The target is a bacterial ABM domain-containing protein.

Target sequence: MPENLTVIAHLRAKPGQETALRDALTALVEPTLREPGCIAYDLHVAVDEAGSFHFHEVWRGPDEHAANLQRPHLRAFLAQADDLLDGDIHVNLLRRLAPVT

Starting antibody Fv, numbered sequentially along each chain: VH: QVQLVQSGAEVKKPGASVKVSCRASGYLIMLALSSWVRQAPGQGLEWMGWIDALEGLTDYSQKLQGRVTMTTDTSTNTVYMELRTLQSDDTAVYYCARMPNGPSPFAPPFRRSVWGQGTTVTVSS VL: DVVMTQSPLSLPVTLGQPASISCRSSQSLLDDKGINYLNWFQQGPGQSPRRLIYKASNRSSGVPDRFSGSGSGTDFTLKISRVEAEDVGVYYCMQNFGSRFTFGGGTKVEIK

Predicted structure:
Amino acid sequence: MPENLTVIAHLRAKPGQETALRDALTALVEPTLREPGCIAYDLHVAVDEAGSFHFHEVWRGPDEHAANLQRPHLRAFLAQADDLLDGDIHVNLLRRLAPVT
Amino acid sequence: QVQLVQSGAEVKKPGASVKVSCRASGYLIMLALSSWVRQAPGQGLEWMGWIDALEGLTDYSQKLQGRVTMTTDTSTNTVYMELRTLQSDDTAVYYCARMPNGPSPFAPPFRRSVWGQGTTVTVSS
Amino acid sequence: DVVMTQSPLSLPVTLGQPASISCRSSQSLLDDKGINYLNWFQQGPGQSPRRLIYKASNRSSGVPDRFSGSGSGTDFTLKISRVEAEDVGVYYCMQNFGSRFTFGGGTKVEIK
Repeated sequence: MPENLTVIAHLRAKPGQETALRDALTALVEPTLREPGCIAYDLHVAVDEAGSFHFHEVWRGPDEHAANLQRPHLRAFLAQADDLLDGDIHVNLLRRLAPVT
Repeated sequence: QVQLVQSGAEVKKPGASVKVSCRASGYLIMLALSSWVRQAPGQGLEWMGWIDALEGLTDYSQKLQGRVTMTTDTSTNTVYMELRTLQSDDTAVYYCARMPNGPSPFAPPFRRSVWGQGTTVTVSS
Repeated sequence: DVVMTQSPLSLPVTLGQPASISCRSSQSLLDDKGINYLNWFQQGPGQSPRRLIYKASNRSSGVPDRFSGSGSGTDFTLKISRVEAEDVGVYYCMQNFGSRFTFGGGTKVEIK
């Protein structure tokens, strides 16, 4: 049986682009939550850094996560990423070990 | 943290094939252009081809067209390069690397260079 | 395919002095948006290559500011303002303007 996939993504805004990045990332949430196999898609901002954002995502499997990367709303965001981001998008693919129950 | 880790050294006979793996950590291969580059002993760098996992596209050097195949497994975040019909002049160190796209609207801001450690492939009879 | 020609092939340098490497392409690498698709790589002895410069003049992350790239179209230059001992190695230009990328033949930098 395939296990759920946890994804942690970190995105940092260019100086002066903090609000624009926040708005662009926030716009991804509702469309992504409606995708097949999306279990969680939580956007966070760092407590001490207004332009540092994290997604905590849970997908039913790797195929559903790969499909997310091809959705029009995701592709539209990636097309503007060079203007908004300070550096690379950092992504970890994780298998949850706890809690199990 | 961001890295590419390649499979181990291979010794092959002429006519055989080799398949080298390259597993990415810290970024998604679907958000990047992956290239393979080889270097024969004492020689310069030779670009072999690239694969765009997001678009499902490849292109290969003219010299290697027909002998090389690049594939991905997005579930393991891994890129593969297979070179067929090996000859002695295919003896080289084979590198995978995250490469910037050419003219492309999806050129994410890749500011850090990422290369694998290299895989030595020796072709001898 | 686009042919990339580097000069010199060998460049002995004195520590602390500037160095300059030339790269010429057989075709223009400049697109209609003013972007030059020319990259510089460095390979130290026994090491994997690393990218120094992309889009002709942009330093990759972690690359010291003594490295700079310039040029446009068919003629490009990599400069090291003050050569340090760790700069020894082979430098390659590479074009990614076309679908098929090509490297220059390399320039070996060594301390004299």

All structures and binding changes described here are computed predictions rather than experimental observations.

The first design changes heavy glycine 26 to valine in CDR-H1. The glycine has no side chain and meets the target through a backbone-to-backbone hydrogen bond with Val91, on one of the target's strands. Predicted affinity decreases. The valine keeps that bond and packs against target His90, but in CDR-H3, heavy Arg111 loses its backbone hydrogen bond to target Asp88 and sits near the like charge of target Lys14. Valine branches right beside the backbone, which may be awkward here. The starting antibody remains the current lead.

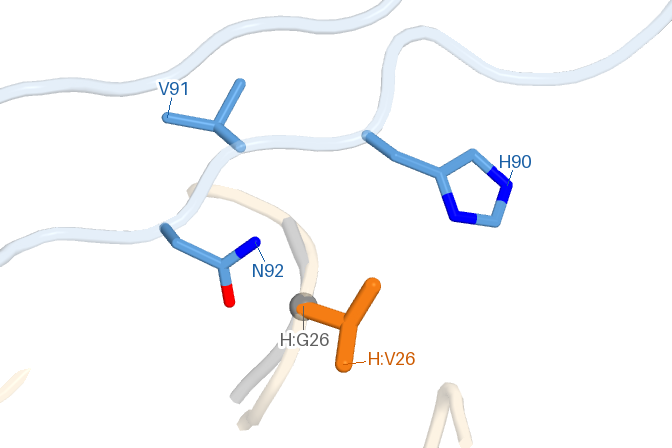
Heavy glycine 26 to valine beside target His90, Val91 and Asn92, with the old residue in gray, the new one in orange and the target in blue. In every panel, a dashed line is a polar contact in that particular model; the text follows the consensus of the predictions, so the two can differ.

The next design combines heavy leucine 28 to valine, arginine 98 to glutamate and phenylalanine 106 to tryptophan. Leu28, in CDR-H1, rests against the target's helical His65 and Leu69 and its strand residues Val91 and Leu93. In CDR-H3, Arg98 forms a salt bridge with target Asp88, and Phe106 lies against target Leu78 and Ala79.

Together they lower predicted affinity. The shorter Val28 reaches only the strand residues, Glu98 has no lasting contact, and Trp106 just grazes target Leu78. Heavy Phe110 and Arg112 gain backbone hydrogen bonds to target Asp88, while heavy Arg111 nears target Lys14 and heavy Met30 leaves target Ala66. Poorer packing and the lost salt bridge are both plausible causes, but the effects cannot be separated.

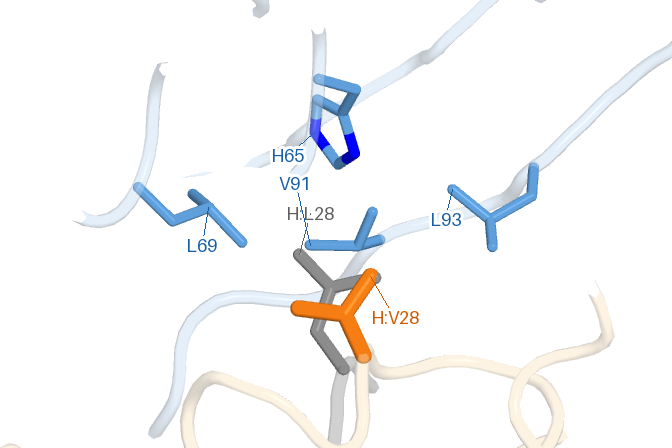
Heavy leucine 28 to valine, with target His65, Leu69, Val91 and Leu93.

In CDR-H2, heavy leucine 54 to histidine replaces a residue that packs against target Leu69 and Gln70 and makes a backbone hydrogen bond to Gln70. Predicted affinity is essentially unchanged. The histidine keeps that bond, adds one to the backbone of target Leu69, and lies against target Gln70 and Arg75. Heavy Arg111 also settles against target Gly87. This partly polar surface seems to accept a hydrogen bond in exchange for hydrophobic contact, and the current lead keeps its leucine.

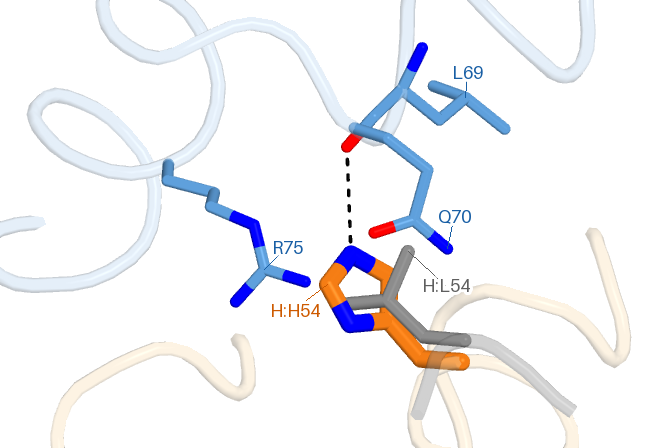
Heavy leucine 54 to histidine, with target Leu69, Gln70 and Arg75.

Heavy glycine 26 to phenylalanine puts a ring on the residue whose backbone pairs with target Val91. Predicted affinity holds steady. The pairing survives and the ring packs against target His90 and Asn92, but heavy Met30, Asn77 and Arg111 lose contacts with target Ala66, Leu93 and Asp88, respectively. The gains and losses may cancel. Since a ring fits, size alone is unlikely to explain the valine result, and neither is the Arg111 bond, which both designs lose.

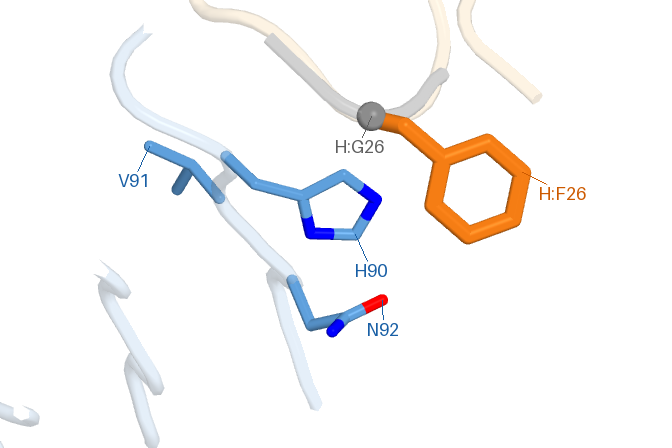
Heavy glycine 26 to phenylalanine, with target His90, Val91 and Asn92.

Heavy glycine 26 to alanine adds just a methyl group beside the same backbone bond to target Val91. There is no appreciable change in predicted affinity. Alanine preserves the bond and gains no contacts, suggesting that this position contributes mainly through its backbone. Glycine stays in the current lead.

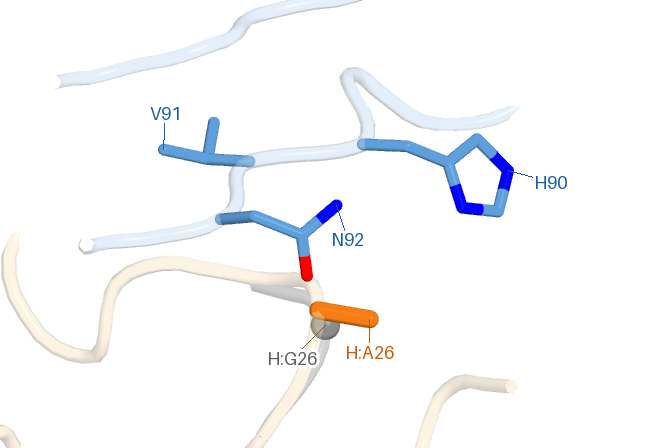
Heavy glycine 26 to alanine, with target His90, Val91 and Asn92.

Next comes heavy leucine 28 to tyrosine, where the leucine nestles among target His65, Leu69, Val91 and Leu93. Predicted affinity falls sharply. The complex cannot be modelled with confidence, so no new contacts can be trusted. A rigid ring tipped with a hydroxyl may fit poorly in this largely hydrophobic space between helix and strand.

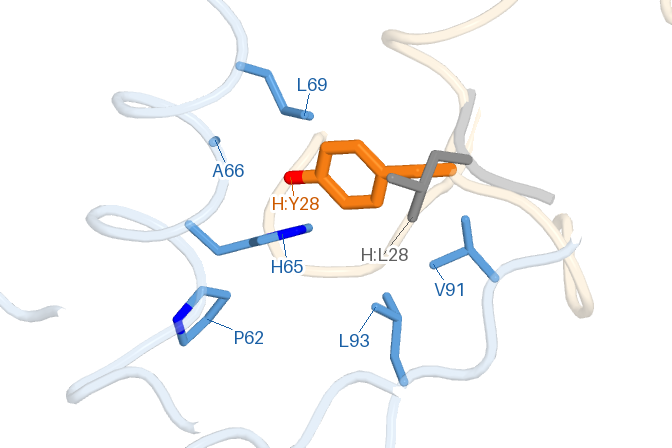
Heavy leucine 28 to tyrosine, with target Pro62, His65, Ala66, Leu69, Val91 and Leu93.

Heavy leucine 28 to phenylalanine offers the same cluster of target residues a ring without the hydroxyl. The decrease in predicted affinity is again large, and the antibody's placement is uncertain. The hydroxyl therefore seems not to be the whole problem, which points toward the bulk or flat shape of the ring.

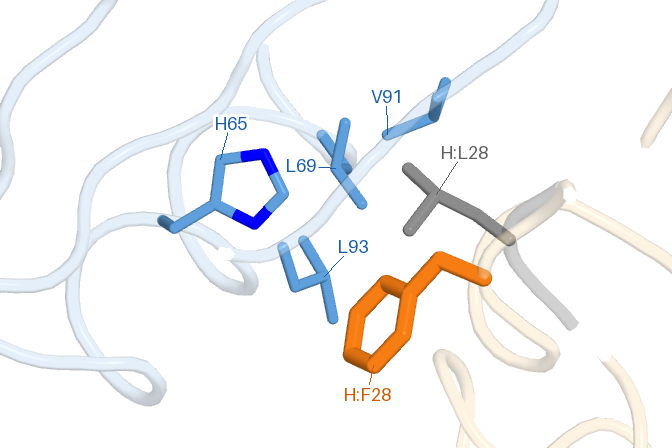
Heavy leucine 28 to phenylalanine, with target His65, Leu69, Val91 and Leu93.

In CDR-H3, heavy arginine 111 to tyrosine alters the residue that makes a backbone hydrogen bond to Asp88 in a target loop. Predicted affinity drops steeply. The tyrosine leans on target Gly87, and the bond is gone. Light Lys55 gains a salt bridge with target Asp82, but heavy Leu28 loses target His65, and the heavy framework residues Ser75 and Asn77 lose target Pro62 and Leu93. Such scattered changes suggest that the antibody shifts as a whole. A positive side chain probably suits this loop, which carries both Asp86 and Asp88.

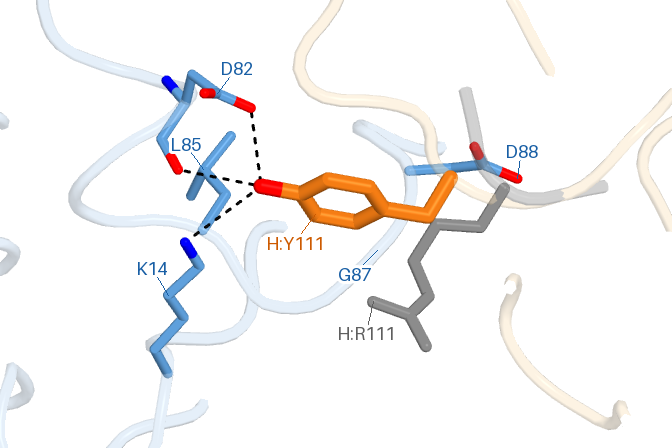
Heavy arginine 111 to tyrosine, with target Lys14, Asp82, Leu85, Gly87 and Asp88.

Heavy phenylalanine 106 to asparagine exchanges the ring lying on target Leu78 and Ala79 for a small polar group. Predicted affinity stays about level, although the asparagine only brushes those residues. The ring's packing apparently contributes little overall. The current lead is still the starting antibody.

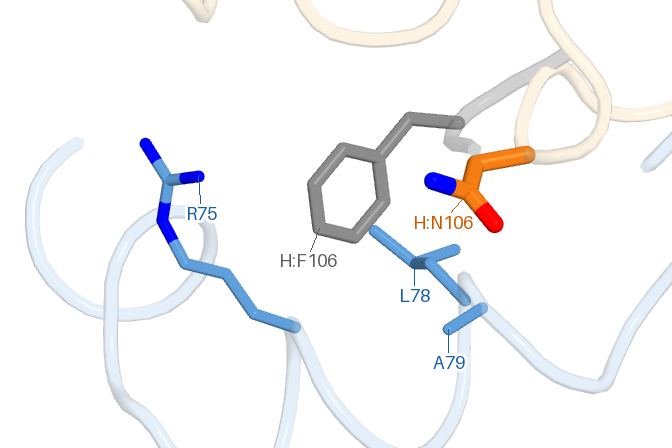
Heavy phenylalanine 106 to asparagine, with target Arg75, Leu78 and Ala79.

Heavy leucine 28 to asparagine brings that polar group to the site bounded by target His65, Leu69, Val91 and Leu93. A large decrease in predicted affinity follows, with no reliable model of the complex. Asparagine is close to leucine in shape, so the likely cost is burying an amide where it has few hydrogen-bonding partners.

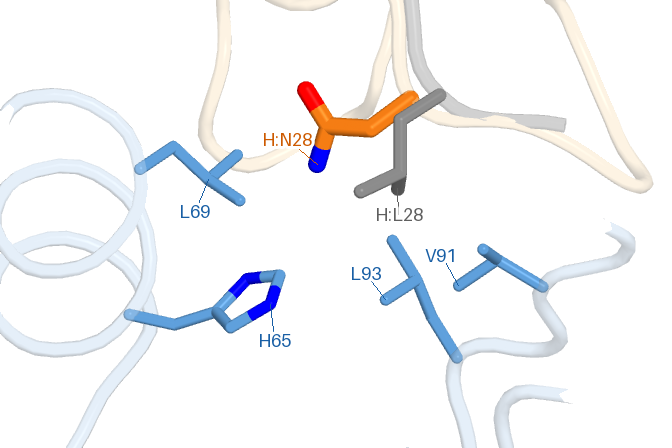
Heavy leucine 28 to asparagine, overlaid on the current lead's pose, with target His65, Leu69, Val91 and Leu93.

The next substitution is heavy alanine 107 to histidine, at a CDR-H3 position that only skims target Asp82. Predicted affinity increases, and this design becomes the current lead. The histidine itself makes no persistent contact with the target, but neighboring heavy Pro108 now packs against target Leu78. The benefit may be indirect, arising from a change in how the loop sits.

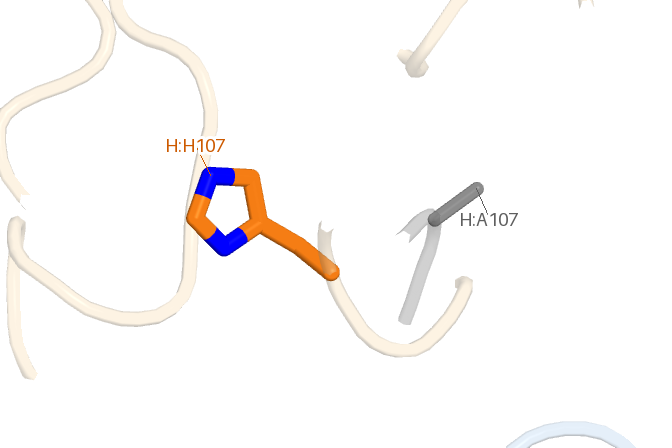
Heavy alanine 107 to histidine, with no target residue near enough to be shown.

On that background, heavy arginine 111 to glycine removes a side chain that now forms a salt bridge with target Asp86. The arginine also packs against target Gly87 and makes its backbone bond to Asp88. Predicted affinity decreases greatly. Glycine hardly reaches the target loop, while heavy Asn77 loses target Leu93 and heavy Pro108 loses target Leu78. Taken with the tyrosine result, this suggests that arginine's charge and reach help anchor CDR-H3, though glycine's flexibility may add to the loss.

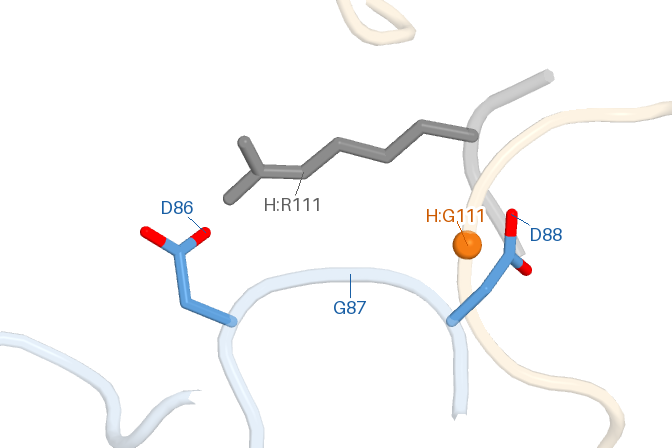
Heavy arginine 111 to glycine, with target Asp86, Gly87 and Asp88.

Heavy leucine 28 to phenylalanine is now made alongside His107, with the leucine still contacting target His65, Leu69, Val91 and Leu93. Once more, predicted affinity is much lower. This time the ring is modelled against the same residues, and heavy Phe106 gains contact with target Arg75. The contacts do not explain the loss, though a ring could touch the same neighbors while fitting them less comfortably. Leucine is retained.

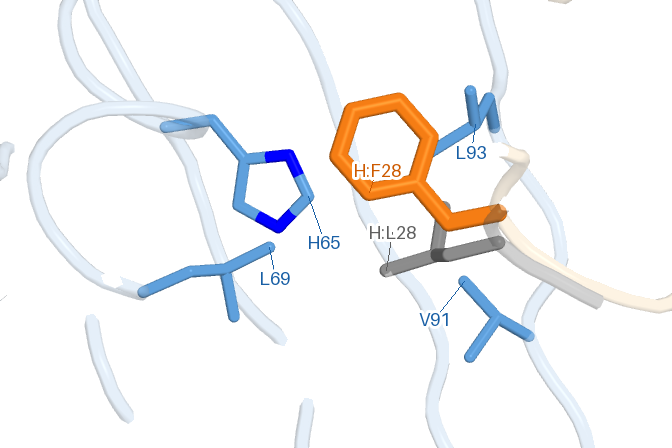
Heavy leucine 28 to phenylalanine in the His107 background, with target His65, Leu69, Val91 and Leu93.

Heavy proline 109 to aspartate changes a CDR-H3 residue that packs against Asp82 on a target helix. Predicted affinity rises, and Asp109 joins His107 in the current lead. The aspartate keeps the packing and adds a backbone hydrogen bond to target Asp82, despite bringing like charges together. Proline lacks a backbone NH, so replacing it supplies a donor and frees the loop, which may outweigh the repulsion.

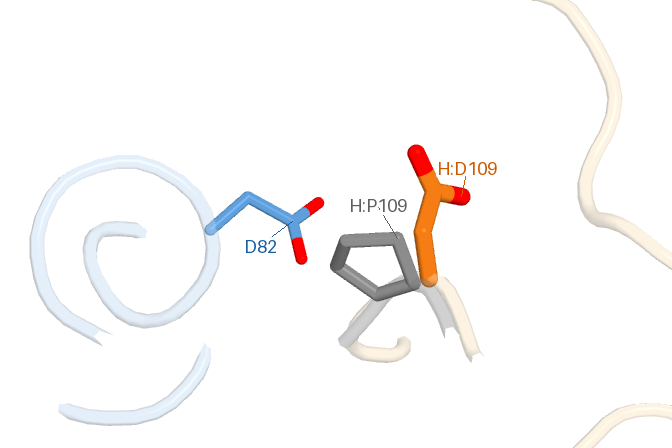
Heavy proline 109 to aspartate, with target Asp82.

Another design combines heavy glutamate 55 to aspartate, phenylalanine 106 to glutamate and aspartate 109 to glutamate. In the current lead, Glu55 in CDR-H2 forms a salt bridge with target Arg75, Phe106 only grazes target Leu78, and Asp109 sits against target Asp82 with its backbone bond.

Predicted affinity increases, and all three substitutions are carried forward. Asp55 has no steady contact, and heavy Leu54 no longer packs against target Leu69. Glu106 makes a backbone hydrogen bond to target Arg75, while Glu109 keeps the bond to target Asp82 without the packing or the close approach of like charges. Reduced repulsion and the new bond may both help, but no single substitution can be credited.

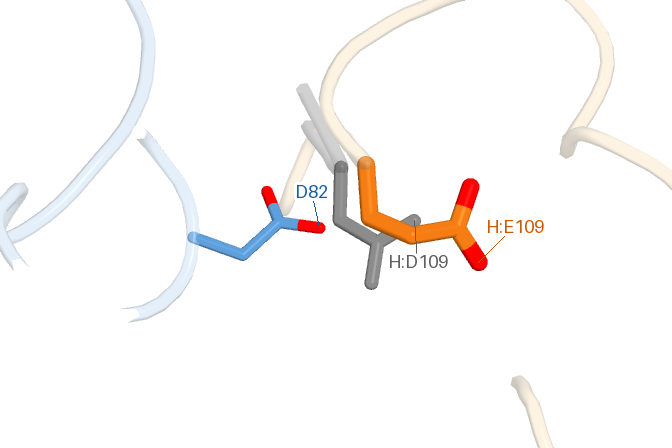
Heavy aspartate 109 to glutamate, with target Asp82.

This is the best design overall. It carries heavy Asp55, Glu106, His107 and Glu109 with an unchanged light chain, its interface is confidently modelled, and its predicted affinity is far above that of the starting antibody.

Final sequence: VH: QVQLVQSGAEVKKPGASVKVSCRASGYLIMLALSSWVRQAPGQGLEWMGWIDALDGLTDYSQKLQGRVTMTTDTSTNTVYMELRTLQSDDTAVYYCARMPNGPSPEHPEFRRSVWGQGTTVTVSS VL: DVVMTQSPLSLPVTLGQPASISCRSSQSLLDDKGINYLNWFQQGPGQSPRRLIYKASNRSSGVPDRFSGSGSGTDFTLKISRVEAEDVGVYYCMQNFGSRFTFGGGTKVEIK

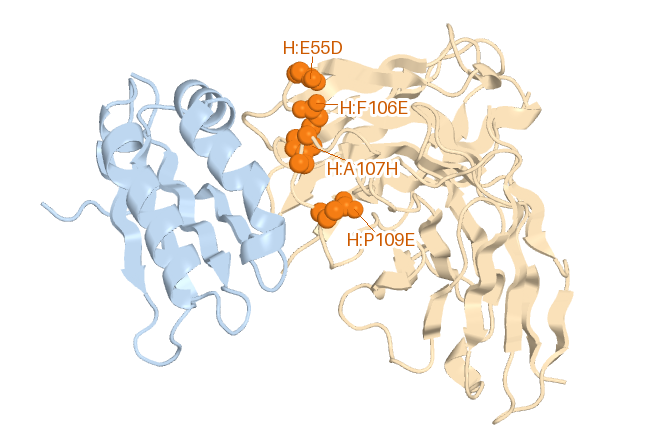
The whole final complex, with the target in pale blue, the antibody in pale orange and the substituted side chains as orange spheres.

The predictions favor a binder that holds this target through the heavy chain, with hydrophobic packing on one side and charge pairing on the other. Heavy position 28 is best served by leucine, fitted among target His65, Leu69, Val91 and Leu93; aromatic rings and asparagine are strongly disfavored. Beside it, the backbones of heavy Gly26 and Tyr27 bond to target Val91. Position 26 tolerates alanine or phenylalanine, but valine is best avoided. Heavy Met30 and Leu54 cover the target helix around Gln70, with histidine acceptable at 54, and heavy Ser75 and Asn77 add framework contacts.

At the target's acidic loop, the predictions favor keeping heavy Arg111 opposite Asp86, rather than tyrosine or glycine. Heavy Arg98 pairs with target Asp88, though its contribution is never tested alone. The room for improvement lies in heavy positions 106 to 109, where an aromatic ring at 106 appears dispensable, histidine is preferred to alanine at 107, and Pro108 packs against target Leu78 and Ala81. At 109, the predictions favor giving up proline for a residue that can make a backbone hydrogen bond to target Asp82.